# Side-chain swaps in a minibinder against a streptococcal LysR substrate-binding domain

The site on this Streptococcus LysR substrate-binding domain-containing protein poses a mixed chemical problem. It combines backbone groups that need hydrogen-bond partners, nonpolar side chains that favor burial, and charges that are costly to remove from water. A 64-residue minibinder must accommodate all three.

Target sequence: MKKVEGKNIETYVTKDISDLALSFGEEFTSKNISKLVIKSGRYNALVAQGHPLFDYQVINVSELYQYPLLMLSEESMGKSYVIMKERSLKDGFYPNIARTVDDFEESFFYILSEQLIGFGTDDFNLSKLDGMIRSIPIEGSWHTYEIVLAYQKDSKNQTLIDFLTIFDNSLL

Starting binder sequence: VKLTEELKKEFLEELRKKADAAETGKTEEEAAEKVPEGGIPLENIVANVKDVLELAKSIIKRNQ

This is the structural model for those sequences.
């Protein structure tokens, strides 16, 4: 098992370098790839202490896009970066992406120092930040995610078939 | 035997720990102290099917 960059992960499966890949489902767009959903959820806004939205219990998506945002770079997020922008524009929102970062831990510095809104999964543990950043639910949008295991659609690898039988009732 | 949603979550966490241990050369226990719970980006992991099948069987056995 090894970590790879999000931009490259689909290629590991399509070129038969690896049997399986774990990432966000949006990273796998090839017709030859099947996906098994392992986890799904919603994105939350990451909001610094002192931000106008910090004390909210829920943020409407229209309020969210009125403020400057921090995103992970396209290199780090792969296709998910482009998809976020396209969905925002389709819904009539023009995201102000004030910064991009290559590393998620780097994002906390800019969220705090520049009062930028970041994004995290709804189960992200912020206890180490001592209340300086809150994870606030986003309402009224497509801000959801699926984490998937991806594999070749028509694989004849019996070990892979046995594994999938364990995980996915819909395959058998 | 099929994995429940809770066991699928456990599988995901164990997969992340093994990937961290392989990257850093640390034990799974030491790597687990560094593994973030959730967030963006999710670490992108590739694997061979033999390793993930053994992991799945181990989790099932542990929870019987």

All structures and outcomes here are computed from models of the interface, not measured. Each variant is built on the current lead and compared with it, and its swaps carry forward only if it takes the lead.

## 1. E23N and P41Y

Binder loop residue E23 forms a salt bridge with target K3, while P41 grazes target F24 and L72. Predicted binding is stronger, and this variant becomes the current lead. N23 contacts target K2 and K3 and hydrogen-bonds to the K3 backbone, whereas Y41 makes little contact. The new bond may outweigh the salt bridge, but neither swap is tested alone.

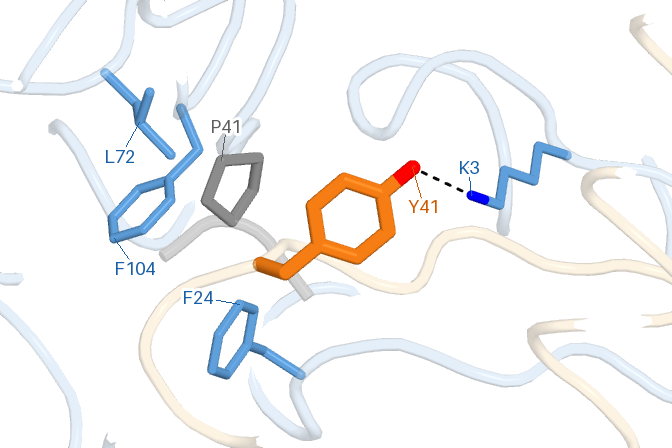
P41Y, with the old side chain gray, the new one orange, and target K3, F24, L72 and F104 blue. Here and below, any dashes link polar atoms that lie close in one sampled model; a bond that most other predictions lack is treated as absent in the text.

## 2. A22G and E37S

Binder A22 brushes target M1, and E37, in the second helix, makes backbone and side-chain hydrogen bonds to target N125. Predicted binding is essentially unchanged. S37 loses both bonds, suggesting that they are dispensable or offset by new packing elsewhere.

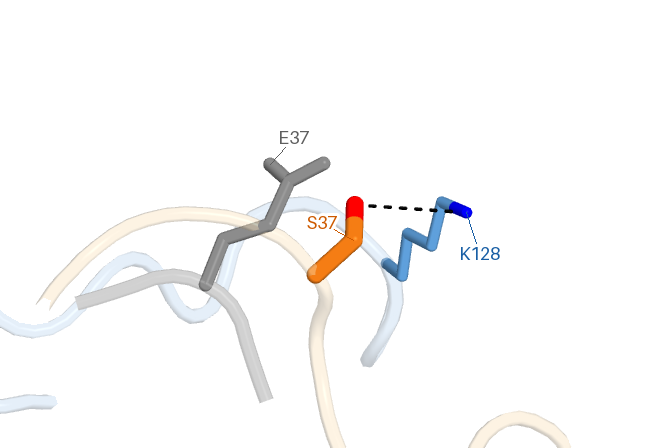
E37S near target K128, with the old binder laid onto the new pose.

## 3. G38V and D51I

Binder G38 lightly touches target D123 and F124, as D51 does target M1. The pair is predicted to be severely damaging. No reliable bound arrangement emerges, so contacts cannot explain why. The loop may need glycine's flexibility, though D51I could equally be responsible.

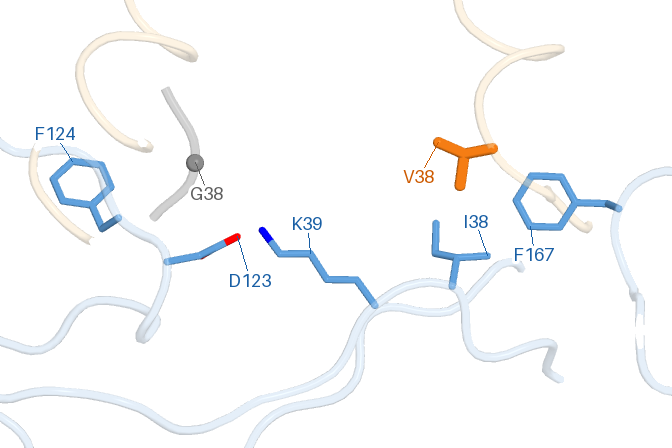
G38V laid onto the earlier pose, near target I38, K39, D123 and F124.

## 4. N44P and V49I

Binder strand residue N44 hydrogen-bonds to target V4, S23 and S76, while V49 lies against target D19, L20, T159 and L160. The swaps are predicted to be tolerated. Proline gives up the bonds to target S23 and S76, and I49 reaches target F163, so a loss and a gain may cancel.

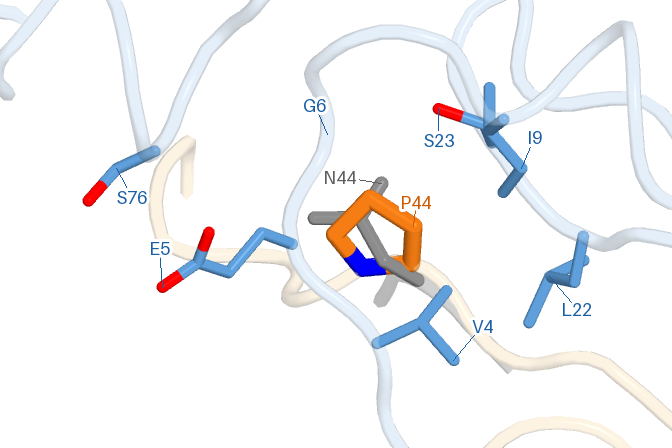
N44P among target V4, G6, I9, S23 and S76.

## 5. A19E and I40Y

Binder A19 rests against target K2, and I40 against target F104. This variant underperforms badly in silico. The binder cannot be placed with confidence; crowding by tyrosine or a poorly accommodated glutamate charge are possible causes.

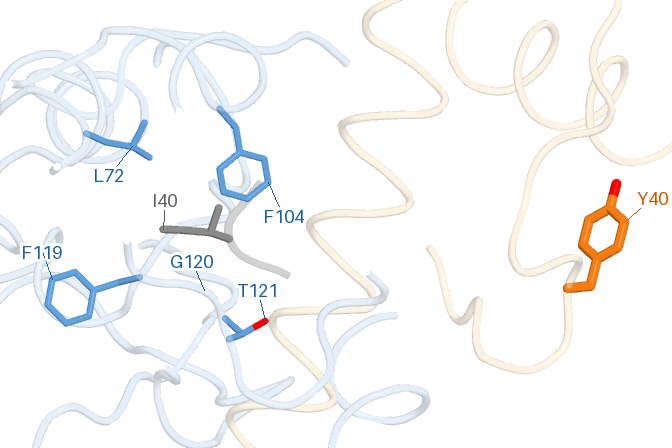
I40Y laid onto the earlier pose, near target L72, F104 and F119.

## 6. V1M and D20L

Binder V1 skims target I166, and D20, in the first helix, forms a salt bridge with target K3. The pair is computed to be favorable and carries forward. Binder M1 remains peripheral, while binder L20 lies against target K3. Leucine may suit the hydrocarbon stem of that lysine, although its contribution is not isolated.

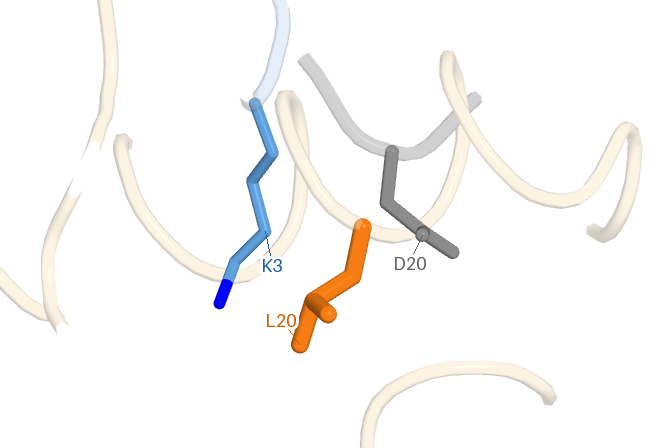
D20L beside target K3.

## 7. L42I

Binder loop residue L42 contacts target F24. The swap is neutral in silico. I42 leaves that ring, but binder G39 and I40 gain contacts with target T121 and Y43, respectively, suggesting that the loop adjusts to compensate.

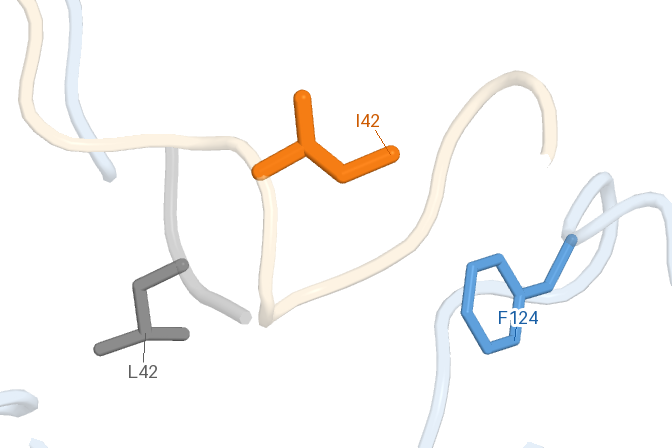
L42I near target F124, with the old binder laid onto the new pose.

## 8. V35I and Y41V

Binder V35 and Y41 both touch target F104 in the current lead. Predicted binding stays about level. I35 loses that contact, while V41 keeps it and adds a backbone hydrogen bond to target K3. An aromatic ring therefore seems unnecessary at position 41.

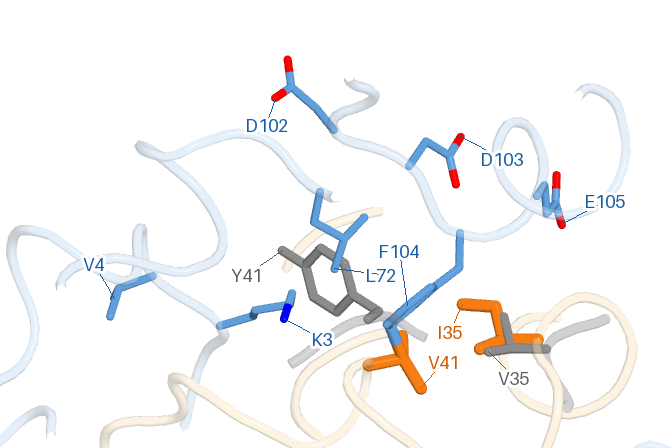
Y41V and V35I near target K3, L72, F104 and E105.

## 9. L42G and V46I

Binder L42 meets target F24, and strand residue V46 nestles among target K2, V4, I9, Y12, S18 and A21. Little changes in predicted binding. G42 makes scant contact, and I46 retains its backbone bond to target K2 but loses I9 and A21. The extra carbon apparently adds no useful packing.

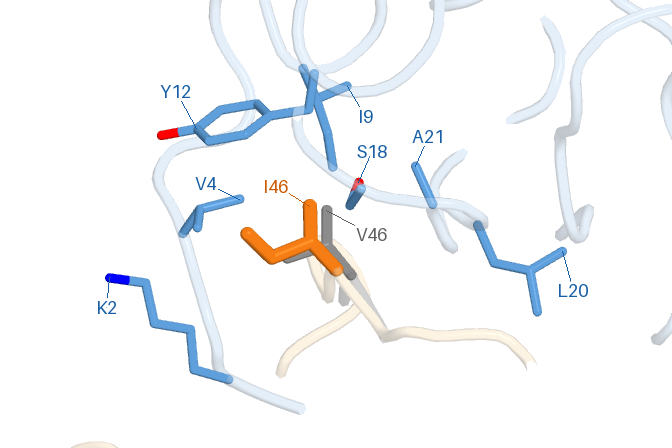
V46I among target K2, V4, I9, Y12, S18 and A21.

## 10. G39N

Binder G39 has only a glancing contact with target F124. Asparagine is predicted to be tolerated. It finds no consistent partner on the target, which probably explains the lack of effect.

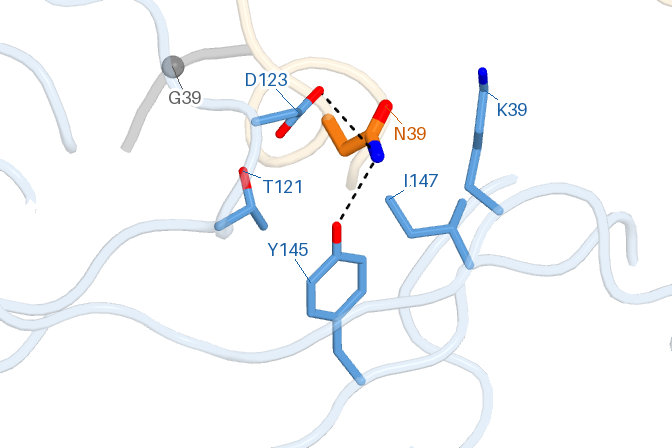
G39N near target K39, T121 and D123, with the old binder laid onto the new pose.

## 11. N44I and N48Y

Binder N44 hydrogen-bonds to target V4, S23 and S76, while N48 grazes target D19. Predicted binding is weaker. I44 keeps only the backbone bond among those three, and Y48 has no steady partner. Because the N44P variant loses the same bonds without penalty, their loss alone is an incomplete explanation.

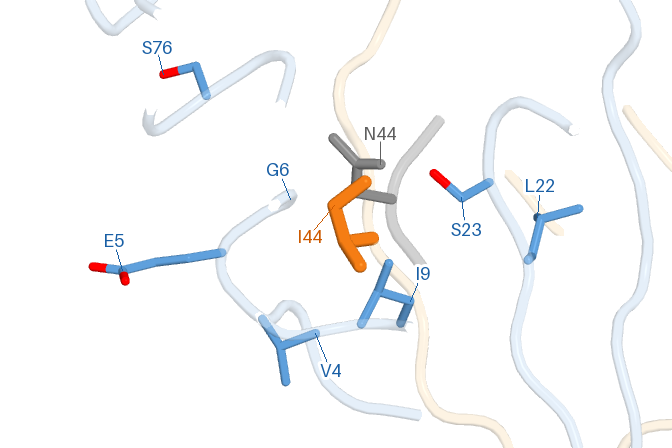
N44I among target V4, G6, I9, S23 and S76.

## 12. E43V

Binder E43, just before the strand, scarcely engages target L22, S23 and F24. Valine is predicted to be advantageous and joins the current lead. V43 fits against target S23, F24 and I147, and its backbone hydrogen-bonds to target K3. A compact nonpolar side chain likely suits this largely hydrophobic patch better than a carboxylate does.

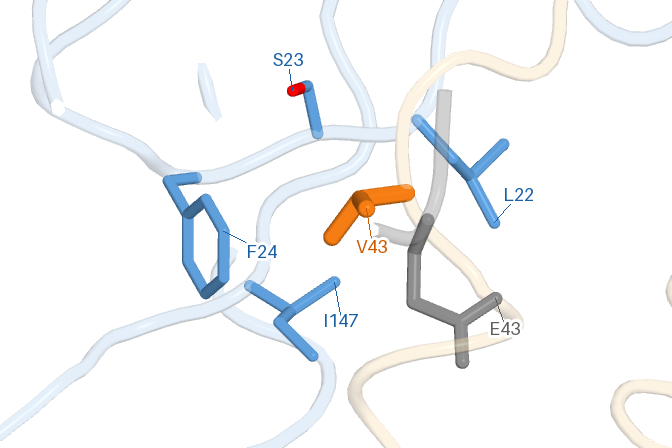
E43V beside target L22, S23, F24 and I147.

## 13. P36H and A47Y

Binder P36 leans on target F108 and F124; A47 touches target M1 and pairs with the backbone of target D19 and L20. The variant roughly matches the current lead in silico. H36 leaves both rings and Y47 loses the D19 bond, so neither interaction appears essential.

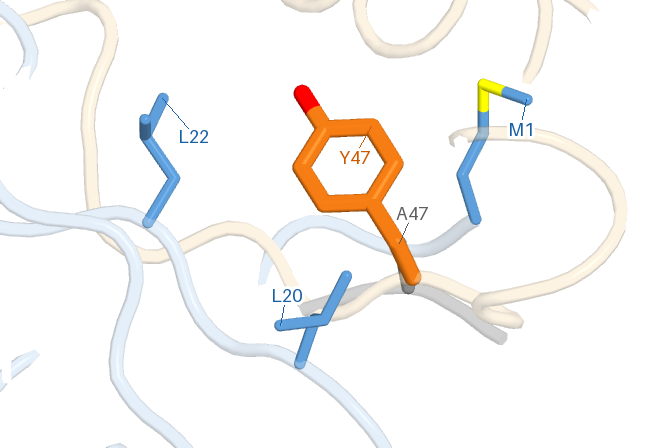
A47Y beside target M1, L20 and L22.

## 14. A22E and N48H

Binder A22 contacts target K2, and N48 brushes target D19. The computed effect is negligible. E22 lies against target M1 and K2 without forming a salt bridge, and H48 stays marginal, perhaps leaving little to gain.

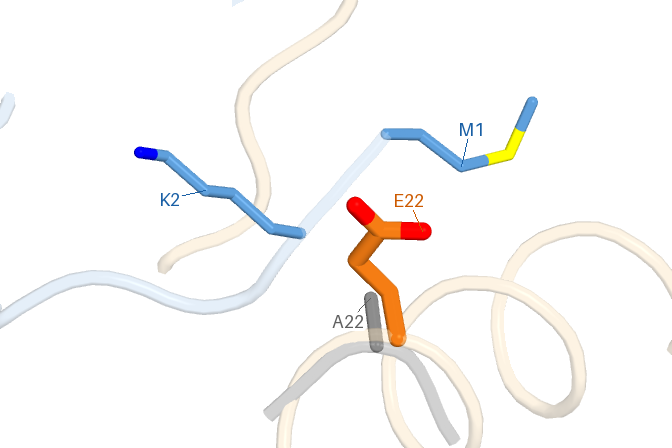
A22E beside target M1 and K2.

## 15. N23Y and A32Y

Binder N23 bonds to the backbone of target K3, while A32 just reaches target K128. Predicted binding holds steady. Y23 hydrogen-bonds to target D103 and F104, and the Y32 backbone to target K128. Bonds lost at binder positions 23, 40 and 41 may offset these gains.

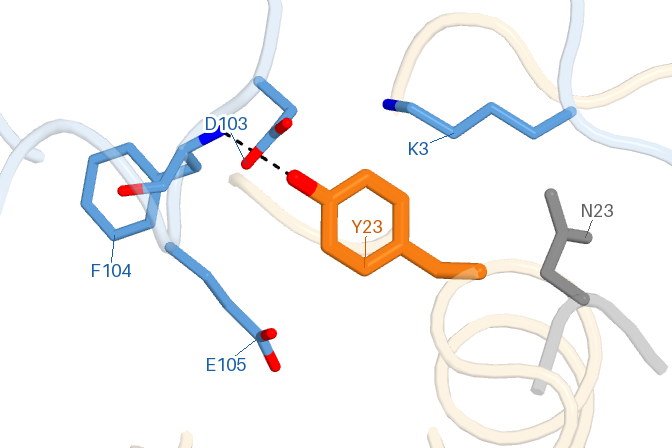
N23Y near target K3, D103 and F104, with the old binder laid onto the new pose.

## 16. A47V

Binder A47 sits against target M1 and bonds to the backbone of target D19 and L20. Valine is predicted to be tolerated, without benefit. It adds packing against target L20 but loses the D19 bond, plausibly an even trade.

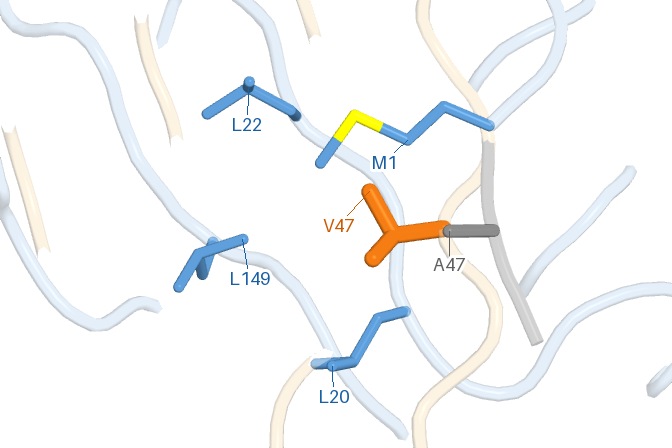
A47V among target M1, L20, L22 and L149.

## 17. Y41Q and V43I

Binder Y41 contacts target F104 and F124, and V43 covers target S23, F24 and I147. The pair is computed to be neutral. Q41 sheds the aromatic contacts, I43 covers the same patch, and both keep backbone bonds to target K3. Either branched side chain seems adequate at position 43.

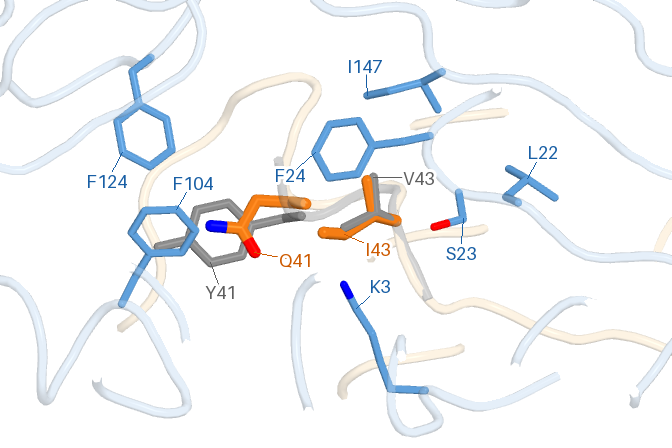
V43I and Y41Q near target K3, S23, F24, F104, F124 and I147.

## 18. N23D and V43G

Binder N23 and V43 both hydrogen-bond to target K3, and V43 also meets target S23, F24 and I147. This combination is computed to be unfavorable. Both new residues retain only a faint contact with target K3. Uncovering the nonpolar patch is a likely cost, although aspartate may contribute.

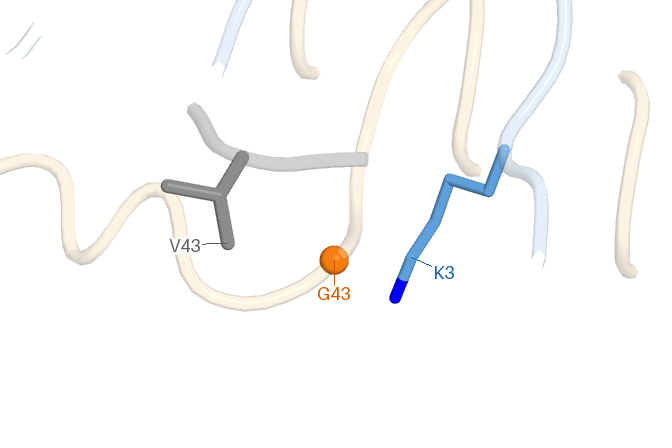
V43G near target K3, with the old binder laid onto the new pose.

## 19. K18I and P36K

Binder K18 lies against target M1, and P36 against target F108 and F124. The variant outperforms the current lead in silico, and both swaps are kept. I18 still contacts target M1, now joined by binder A19, while K36 only grazes target N125. Isoleucine may be a better nonpolar partner for methionine, but the contacts do not settle which swap helps.

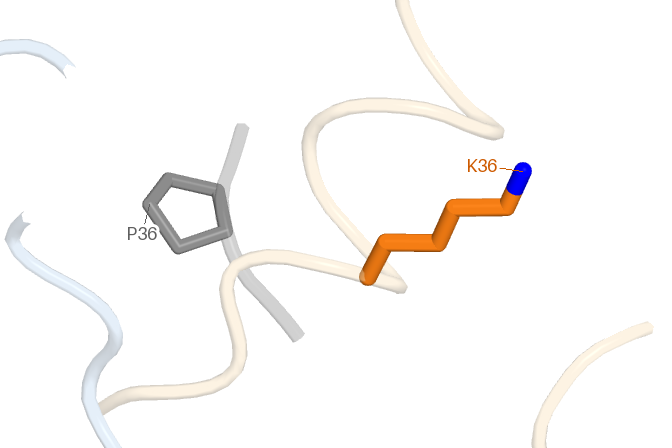
P36K, with the old binder laid onto the new pose.

## What the predictions favor

Variant 19 is the best design overall, with far stronger predicted binding than the start and a confidently modelled interface. It carries V1M, K18I, D20L, E23N, P36K, P41Y and E43V.

Final binder sequence: MKLTEELKKEFLEELRKIALAANTGKTEEEAAEKVKEGGIYLVNIVANVKDVLELAKSIIKRNQ

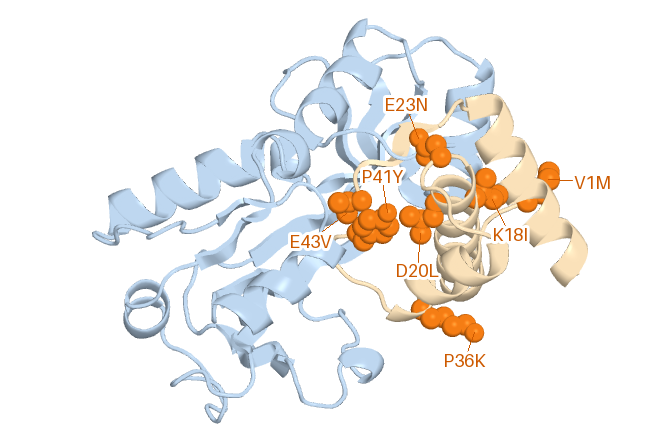
The final complex, with the target pale blue, the binder pale orange, and side chains that differ from the start as orange spheres.

In the models, binder residues 44 to 47 form a central strand that pairs with the backbone of target K2, V4, D19, L20 and L22. Nonpolar binder residues L3, F11, V52, L53 and A56 cover the target helix bearing F163, I166 and F167, although no variant tests them.

The clearest predicted preference is for a branched nonpolar side chain, valine or isoleucine, at binder position 43, facing target F24 and I147. Paired swaps also point, less certainly, to nonpolar residues at binder positions 18 and 20 against target M1 and K3, and an uncharged hydrogen-bonding residue at 23. Binder positions 41, 42 and 47 appear permissive, and extra bulk at 46 or 47 brings no evident gain.

The predictions disfavor glutamate at position 43 and the combinations N23D with V43G and N44I with N48Y. They weigh most heavily against G38V with D51I and A19E with I40Y, so keeping the original residues at those four binder positions is the cautious choice.